User: The target is the preprotein translocase subunit SecB from Bacteroidota.

Target sequence: MEKAAFTLTNYQFEKVNIDLTQHTSNDLLLDFDPKGAYINQESVYELTFVVTIFVQGQTAPFVLVQCKGWFNFENLSSYEAIPDYFYRNAIAILFPYVRAYVSLVTTQANVPGVIIPTLNLSGLEGSLKNNTTQK

Starting nanobody, numbered sequentially: QVQLVESGGGLVQPGRSLRLSCAASGYTFSDENLAWYRQAPGKQRELVASISTTYLRMYADSVKGRFTISRDNGKNTVYLQMNSLKPEDTAVYYCNVDQSDYWGQGTQVTVSS

Folding the sequences together gives this model.
Amino acid sequence: MEKAAFTLTNYQFEKVNIDLTQHTSNDLLLDFDPKGAYINQESVYELTFVVTIFVQGQTAPFVLVQCKGWFNFENLSSYEAIPDYFYRNAIAILFPYVRAYVSLVTTQANVPGVIIPTLNLSGLEGSLKNNTTQK
Amino acid sequence: QVQLVESGGGLVQPGRSLRLSCAASGYTFSDENLAWYRQAPGKQRELVASISTTYLRMYADSVKGRFTISRDNGKNTVYLQMNSLKPEDTAVYYCNVDQSDYWGQGTQVTVSS
């Protein structure tokens, strides 16, 4: 079936930082920063998905989680052939893991757990595509 | 019968502000994550801002720093304060509950000189 030309093969949480000195209120702002890299020799796409939680009005984060996901393509001829739907689908595939991890680390830090709601992040498609490089 | 009613839209010049409201009947917001979406002509509906039951807020990059979502559970209402409006903000704005299939008619925001 040609509808899914890619597969998530692995993911890792590369950086996890929780700084309780920055948890001065529960008035929290959530920020997403997706970036990508296409590795031509391996036909592998690396999605680096950074999620940051701030108390509103502060610039230093309360929680930072950096997750990397690896996606293998089937029958992809080049970086330029990556379909646009890949970018939004890759985020949607990786997001649930990041969502769960934020809940885990905040709950285990014995603060009110931060539960990121289920969100439609398809609006990040353009940002990810524009922040994708070749290696 | 769940009913969502968006209001507060209008025609404004760039740089001005609007405050949108969304009220629900037949439904209680207090246990639900709430969001504002917008849809410009010829584009897909996109998430603008969300606020969780624990007041975790998220904003689209295009509106960050200009828009503020808030909720008043006592009035069963969610708000969107839109400052420094740009022509690119022109769209029909919809509120939504927990990514449900329930949508109101929306409220039109038009930003033009």

Advisor: All structures and binding outcomes here are computed predictions, not measurements.

User: Does Leu56Gln/Met58Val/Tyr59Lys make this binder stickier to the target?

Advisor: No, it is predicted to be less sticky. These CDR2 residues originally pack against the target's Leu28, Leu29, Leu30, Phe32 and Ile116. The binder shifts, and despite new hydrogen bonds, the three positions lose touch with Leu29, Phe32 and Ile116. Reduced hydrophobic packing may be responsible, but no edit can be singled out.

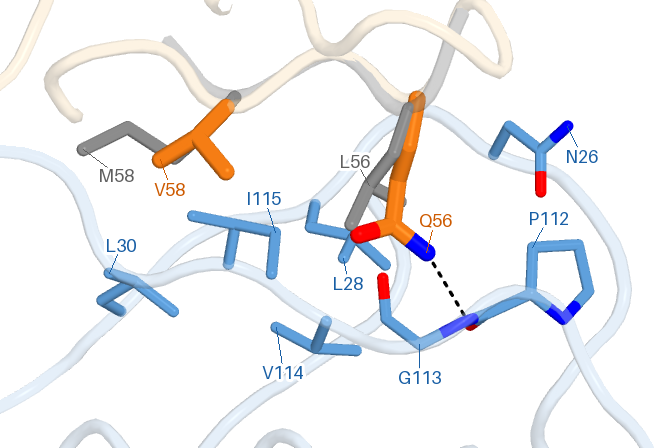
Leu56Gln and Met58Val near target Leu28, Leu30 and Val114, with the old binder laid onto the new pose (old side chains gray, new orange, target blue). These views use one predicted model apiece and draw its polar contacts as dashes; the discussion ignores those that don't recur across predictions.

User: Is Asn33Phe/Tyr55Val/Gln99Trp harmful or helpful?

Advisor: Very harmful, the predictions suggest. Originally, Asn33 in CDR1 rests on target Pro117, Tyr55 in CDR2 grazes target residues 26–28, and Gln99 in CDR3 hydrogen-bonds to the target backbone at Leu119 and Asn120. The mutant has no reliable placement, so the cause is unclear.

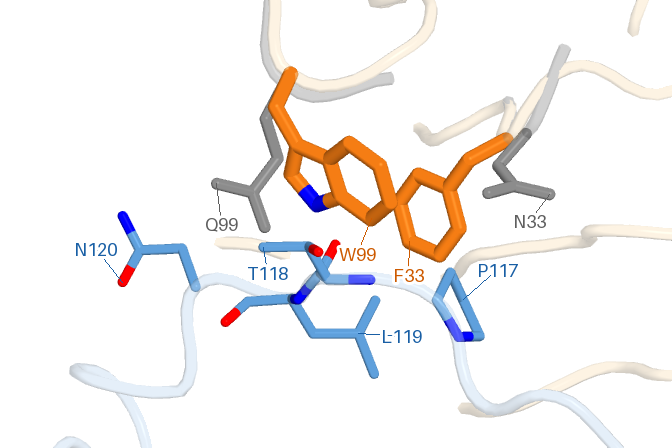
Gln99Trp and Asn33Phe, laid onto the earlier pose beside target Pro117 to Asn120.

User: What is the net effect on binding of Arg57Trp?

Advisor: A large predicted loss. Arg57 in CDR2 forms a salt bridge with target Asp27 and pairs its backbone with target Leu28 and Leu30. The mutant finds no convincing pose, plausibly because tryptophan cannot replace the charge pairing.

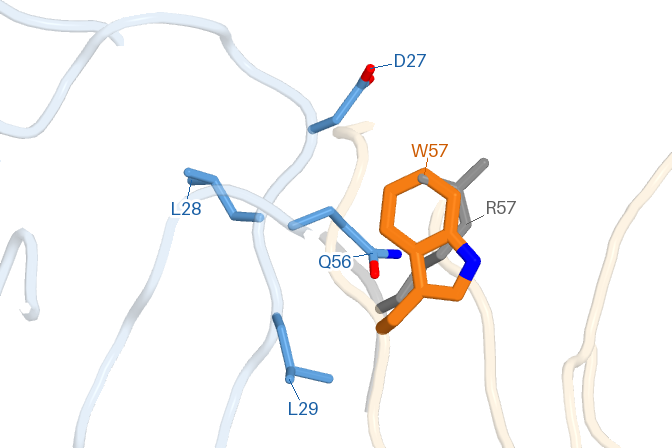
Arg57Trp with target Asp27, Leu28 and Leu29.

User: Does Ser50Arg make the binder stickier?

Advisor: No, far less sticky in the prediction. Ser50 in CDR2 only brushes target Leu119, and with arginine the complex cannot be modelled confidently. A long, charged side chain may not fit beside that leucine.

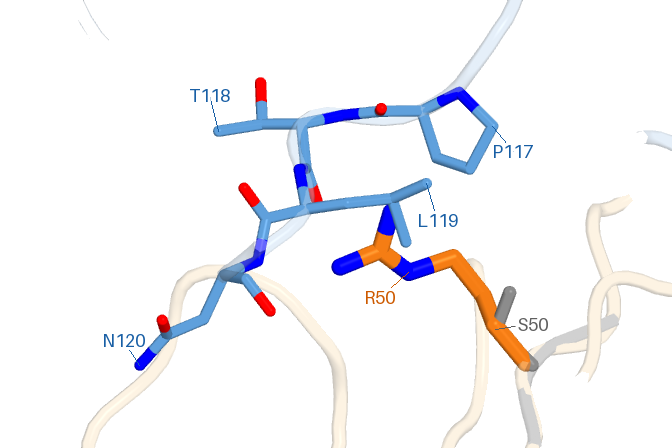
Ser50Arg, laid onto the earlier pose near target Pro117 to Asn120.

User: Does Glu32Ser/Tyr55His/Gln99Asn hurt or help?

Advisor: It is predicted to help, and this mutant replaces the starting design as the running best. Binder position 32 in CDR1 has no stable contact before or after, and His55 remains peripheral. Asn99 still packs against target Thr118 and Leu119 but lacks glutamine's hydrogen bonds, while framework Tyr37 gains contact with target Asn120. These contacts neither clearly explain the gain nor show which edit matters.

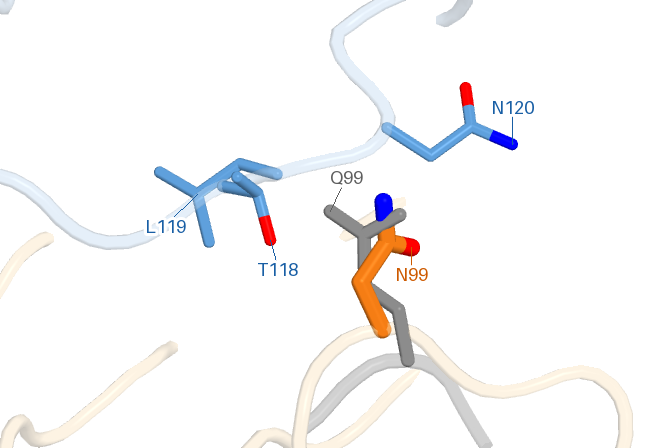
Gln99Asn beside target Thr118, Leu119 and Asn120.

User: What is the net effect of adding Ser52Asp to the running best?

Advisor: A net loss in predicted binding. Ser52 in CDR2 sits against target Pro117, whereas aspartate only skims it and Ile115. Binder Leu56 also loses target Val114 and Ile116, and Asn99 loses target Leu119. A charge probably suits this nonpolar patch poorly.

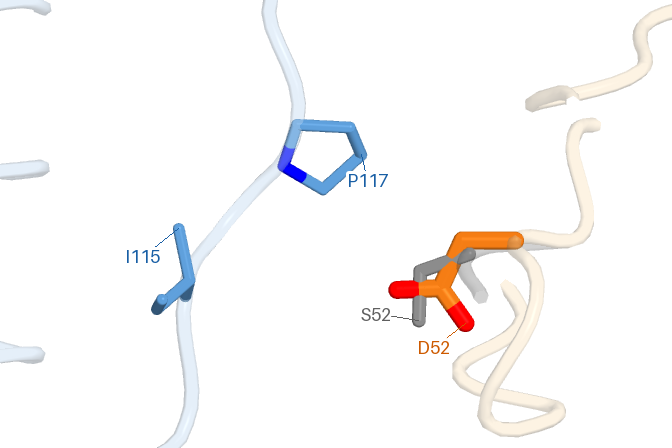
Ser52Asp near target Ile115 and Pro117.

User: Is the binder stickier with Leu56Val?

Advisor: No, it is expected to be much less sticky. Leu56 nestles among the target's Leu28, Leu30, Val114 and Ile116, and with valine no dependable pose emerges. Valine is also hydrophobic, so leucine's reach and shape seem to matter.

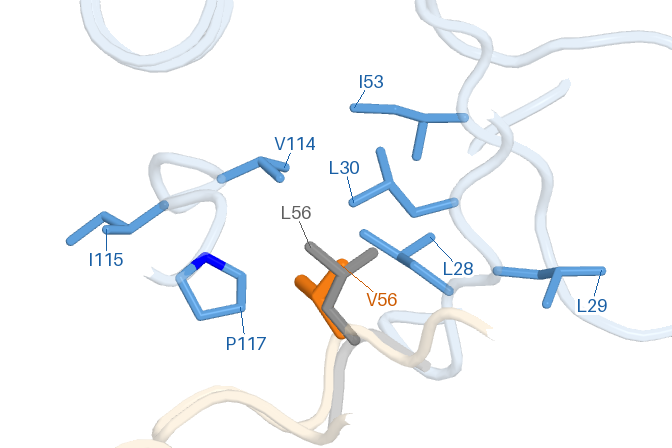
Leu56Val amid target Leu28, Leu30 and Val114.

User: Is Ser52Pro harmful or helpful?

Advisor: Harmful, according to the prediction. Proline keeps serine's contact with target Pro117 and adds Leu119, with further gains at binder Thr53 and His55. However, binder Asn33, Tyr37 and Leu47 lose their packing on target Pro117, Asn120 and Leu119, respectively. The rigid ring may reshape CDR2 at their expense.

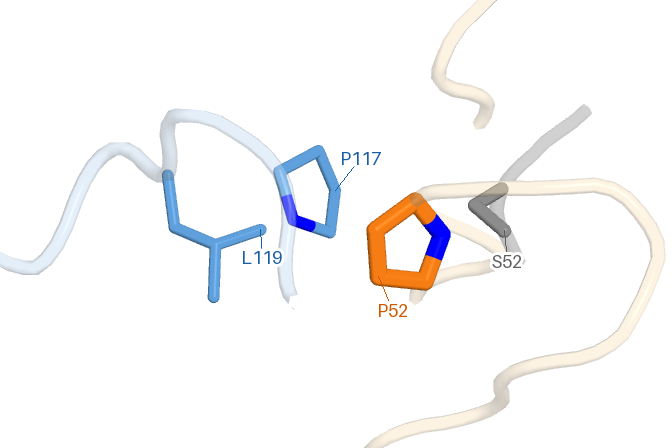
Ser52Pro with target Pro117 and Leu119, the old binder laid onto the new pose.

User: What does Ser52Gly do to binding overall?

Advisor: It brings a predicted loss. Glycine has no side chain, and serine's contact with target Pro117 disappears. Even that small contact appears useful, though added flexibility could also contribute.

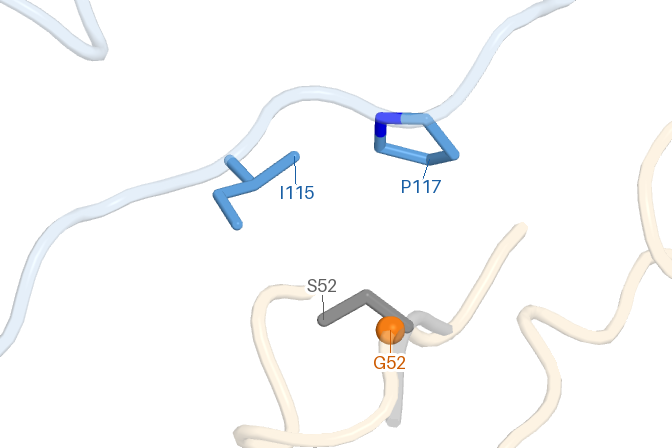
Ser52Gly near target Ile115 and Pro117.

User: Does Ser52Val/Met58Leu/Asn99Glu make it stickier?

Advisor: No, far less sticky as modelled. Val52 retains target Pro117, and Leu58 retains target Leu30 and Phe32 while adding Leu119. Binder His55 gains a backbone hydrogen bond, but Glu99 only grazes the target's Thr118 and Leu119, where asparagine packs. With so much preserved, the contacts hardly explain the size of the drop.

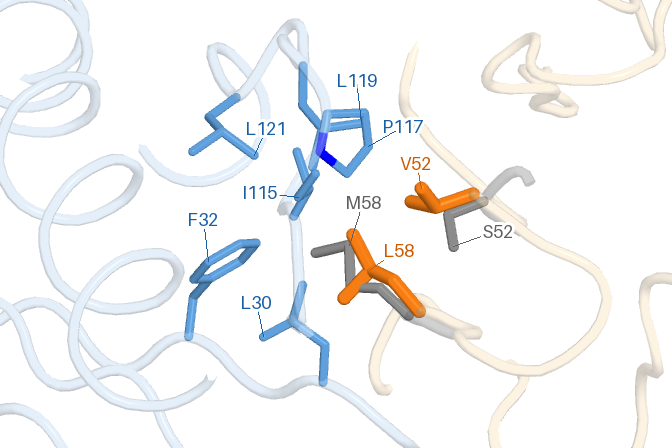
Met58Leu and Ser52Val with target Leu30, Phe32, Pro117 and Leu119.

User: Is Leu56Ile/Tyr59Asn/Asn99Leu a help or a harm?

Advisor: A large predicted harm. Ile56 keeps target Leu30 and Val114 but misses Leu28 and Ile116, and Asn59 largely gives up tyrosine's packing on target Leu29. Leu99 trades target Thr118 for Asn120, which binder Tyr37 loses. Thinner hydrophobic packing in CDR2 is a plausible cause, though the edits cannot be separated.

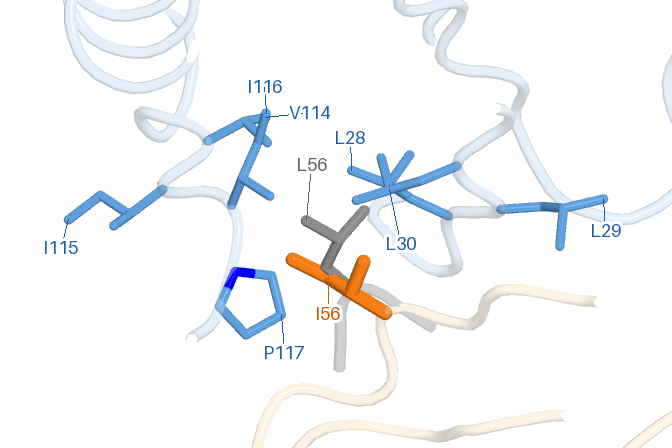
Leu56Ile among target Leu28, Leu30, Val114 and Ile116.

User: What is the net effect of Asn99Arg?

Advisor: A large loss in computed binding. Asparagine lies against target Thr118 and Leu119, while the arginine mutant has no trustworthy pose. This uncharged stretch may accommodate a compact, neutral side chain more easily.

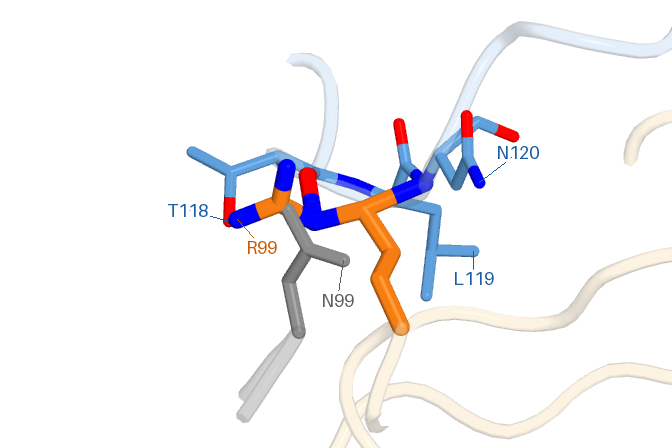
Asn99Arg beside target Thr118, Leu119 and Asn120.

User: Does Met58Tyr make the binder stickier?

Advisor: Yes, it is predicted to be stickier, and the edit joins the running best. Tyrosine packs against target Leu30 and Phe32 just as methionine does, while binder Leu56 loses target Val114. The contacts alone do not explain the gain, but a broad aromatic ring may cover this hydrophobic patch better.

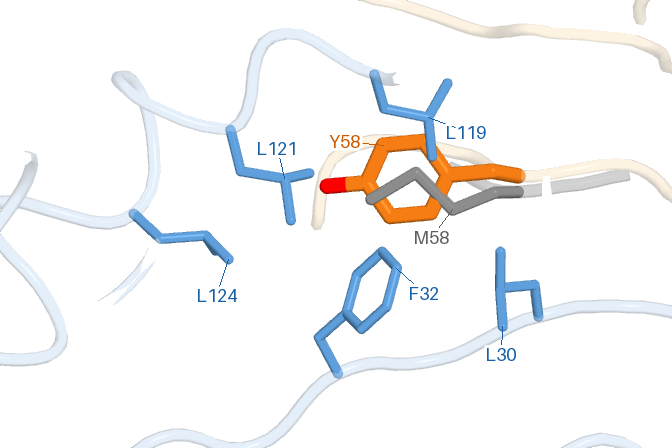
Met58Tyr with target Leu30, Phe32 and Leu119.

User: Is Tyr58Arg/Tyr59Met/Asn99Asp harmful or helpful?

Advisor: Strongly harmful, by prediction. Arg58 still meets target Leu30 and Phe32, but Met59 scarcely reaches target Leu29. Asp99 sits closer to target Leu119 and Asn120 than asparagine now does. Binder Leu56 regains target Val114, while Leu47 loses target Leu119. Losing two aromatic rings and bringing charges to uncharged surfaces could both contribute.

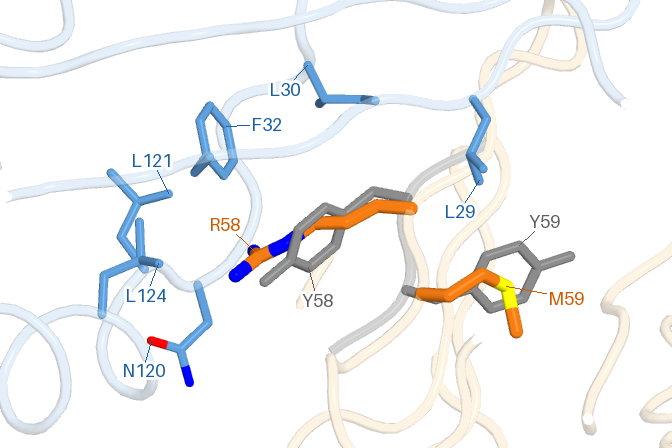
Tyr58Arg and Tyr59Met near target Leu29, Leu30 and Phe32.

User: What is the net effect of Tyr58Arg alone?

Advisor: A large predicted loss. Arginine keeps target Leu30 and Phe32, reaches Asn120 and Leu124, and hydrogen-bonds to the target backbone at Asn120 and Ser122. Binder Leu47 and Ser50 gain contacts too, but Tyr37 loses target Asn120 and Leu47 loses target Leu119. The extra bonds probably cannot repay placing a charge among hydrophobic residues. This edit could suffice to explain the preceding mutant's drop.

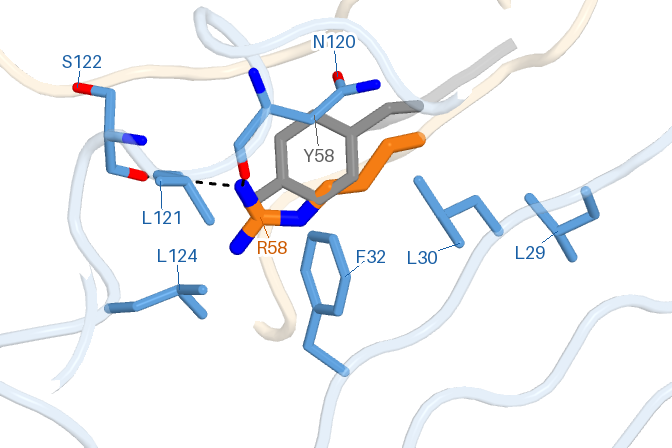
Tyr58Arg with target Leu30, Phe32, Asn120, Ser122 and Leu124.

User: Which design is best overall?

Advisor: The one carrying Glu32Ser/Tyr55His/Met58Tyr/Gln99Asn. It is predicted to bind far better than the starting design, with moderate confidence in its interface.

Final sequence: QVQLVESGGGLVQPGRSLRLSCAASGYTFSDSNLAWYRQAPGKQRELVASISTTHLRYYADSVKGRFTISRDNGKNTVYLQMNSLKPEDTAVYYCNVDNSDYWGQGTQVTVSS

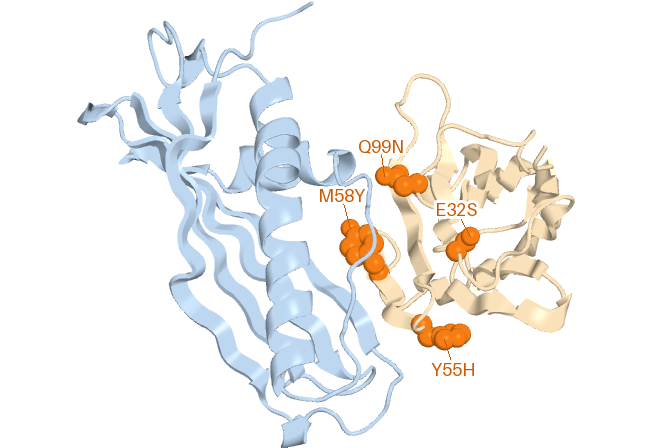
The whole final complex, with the target pale blue, the binder pale orange and the side chains that differ from the start as orange spheres.

User: What does this target want from a binder?

Advisor: The predictions favor a CDR2 that pairs with the target's strand at Leu28 to Leu30 and covers the hydrophobic surface nearby. That means leucine at binder position 56, arginine at 57 for target Asp27, and tyrosine at 58 against target Leu30 and Phe32. Tyr59 covers target Leu29, although its replacements appear only alongside other edits.

At the target's Pro117 to Asn120 loop, the predictions favor the small, neutral Ser52 over aspartate, proline or glycine. Binder Asn33, Tyr37 and Leu47 also rest on this loop, while framework Lys64 forms a salt bridge with target Asp31. Ser32, His55 and Asn99 are favored as a set, with no individual credit.

The changes to avoid, on these predictions, are arginine at binder positions 50, 58 or 99, shortening Leu56 to valine, and swapping Arg57 for tryptophan. Extra contacts do not guarantee better predicted binding, especially when existing packing is lost to make them.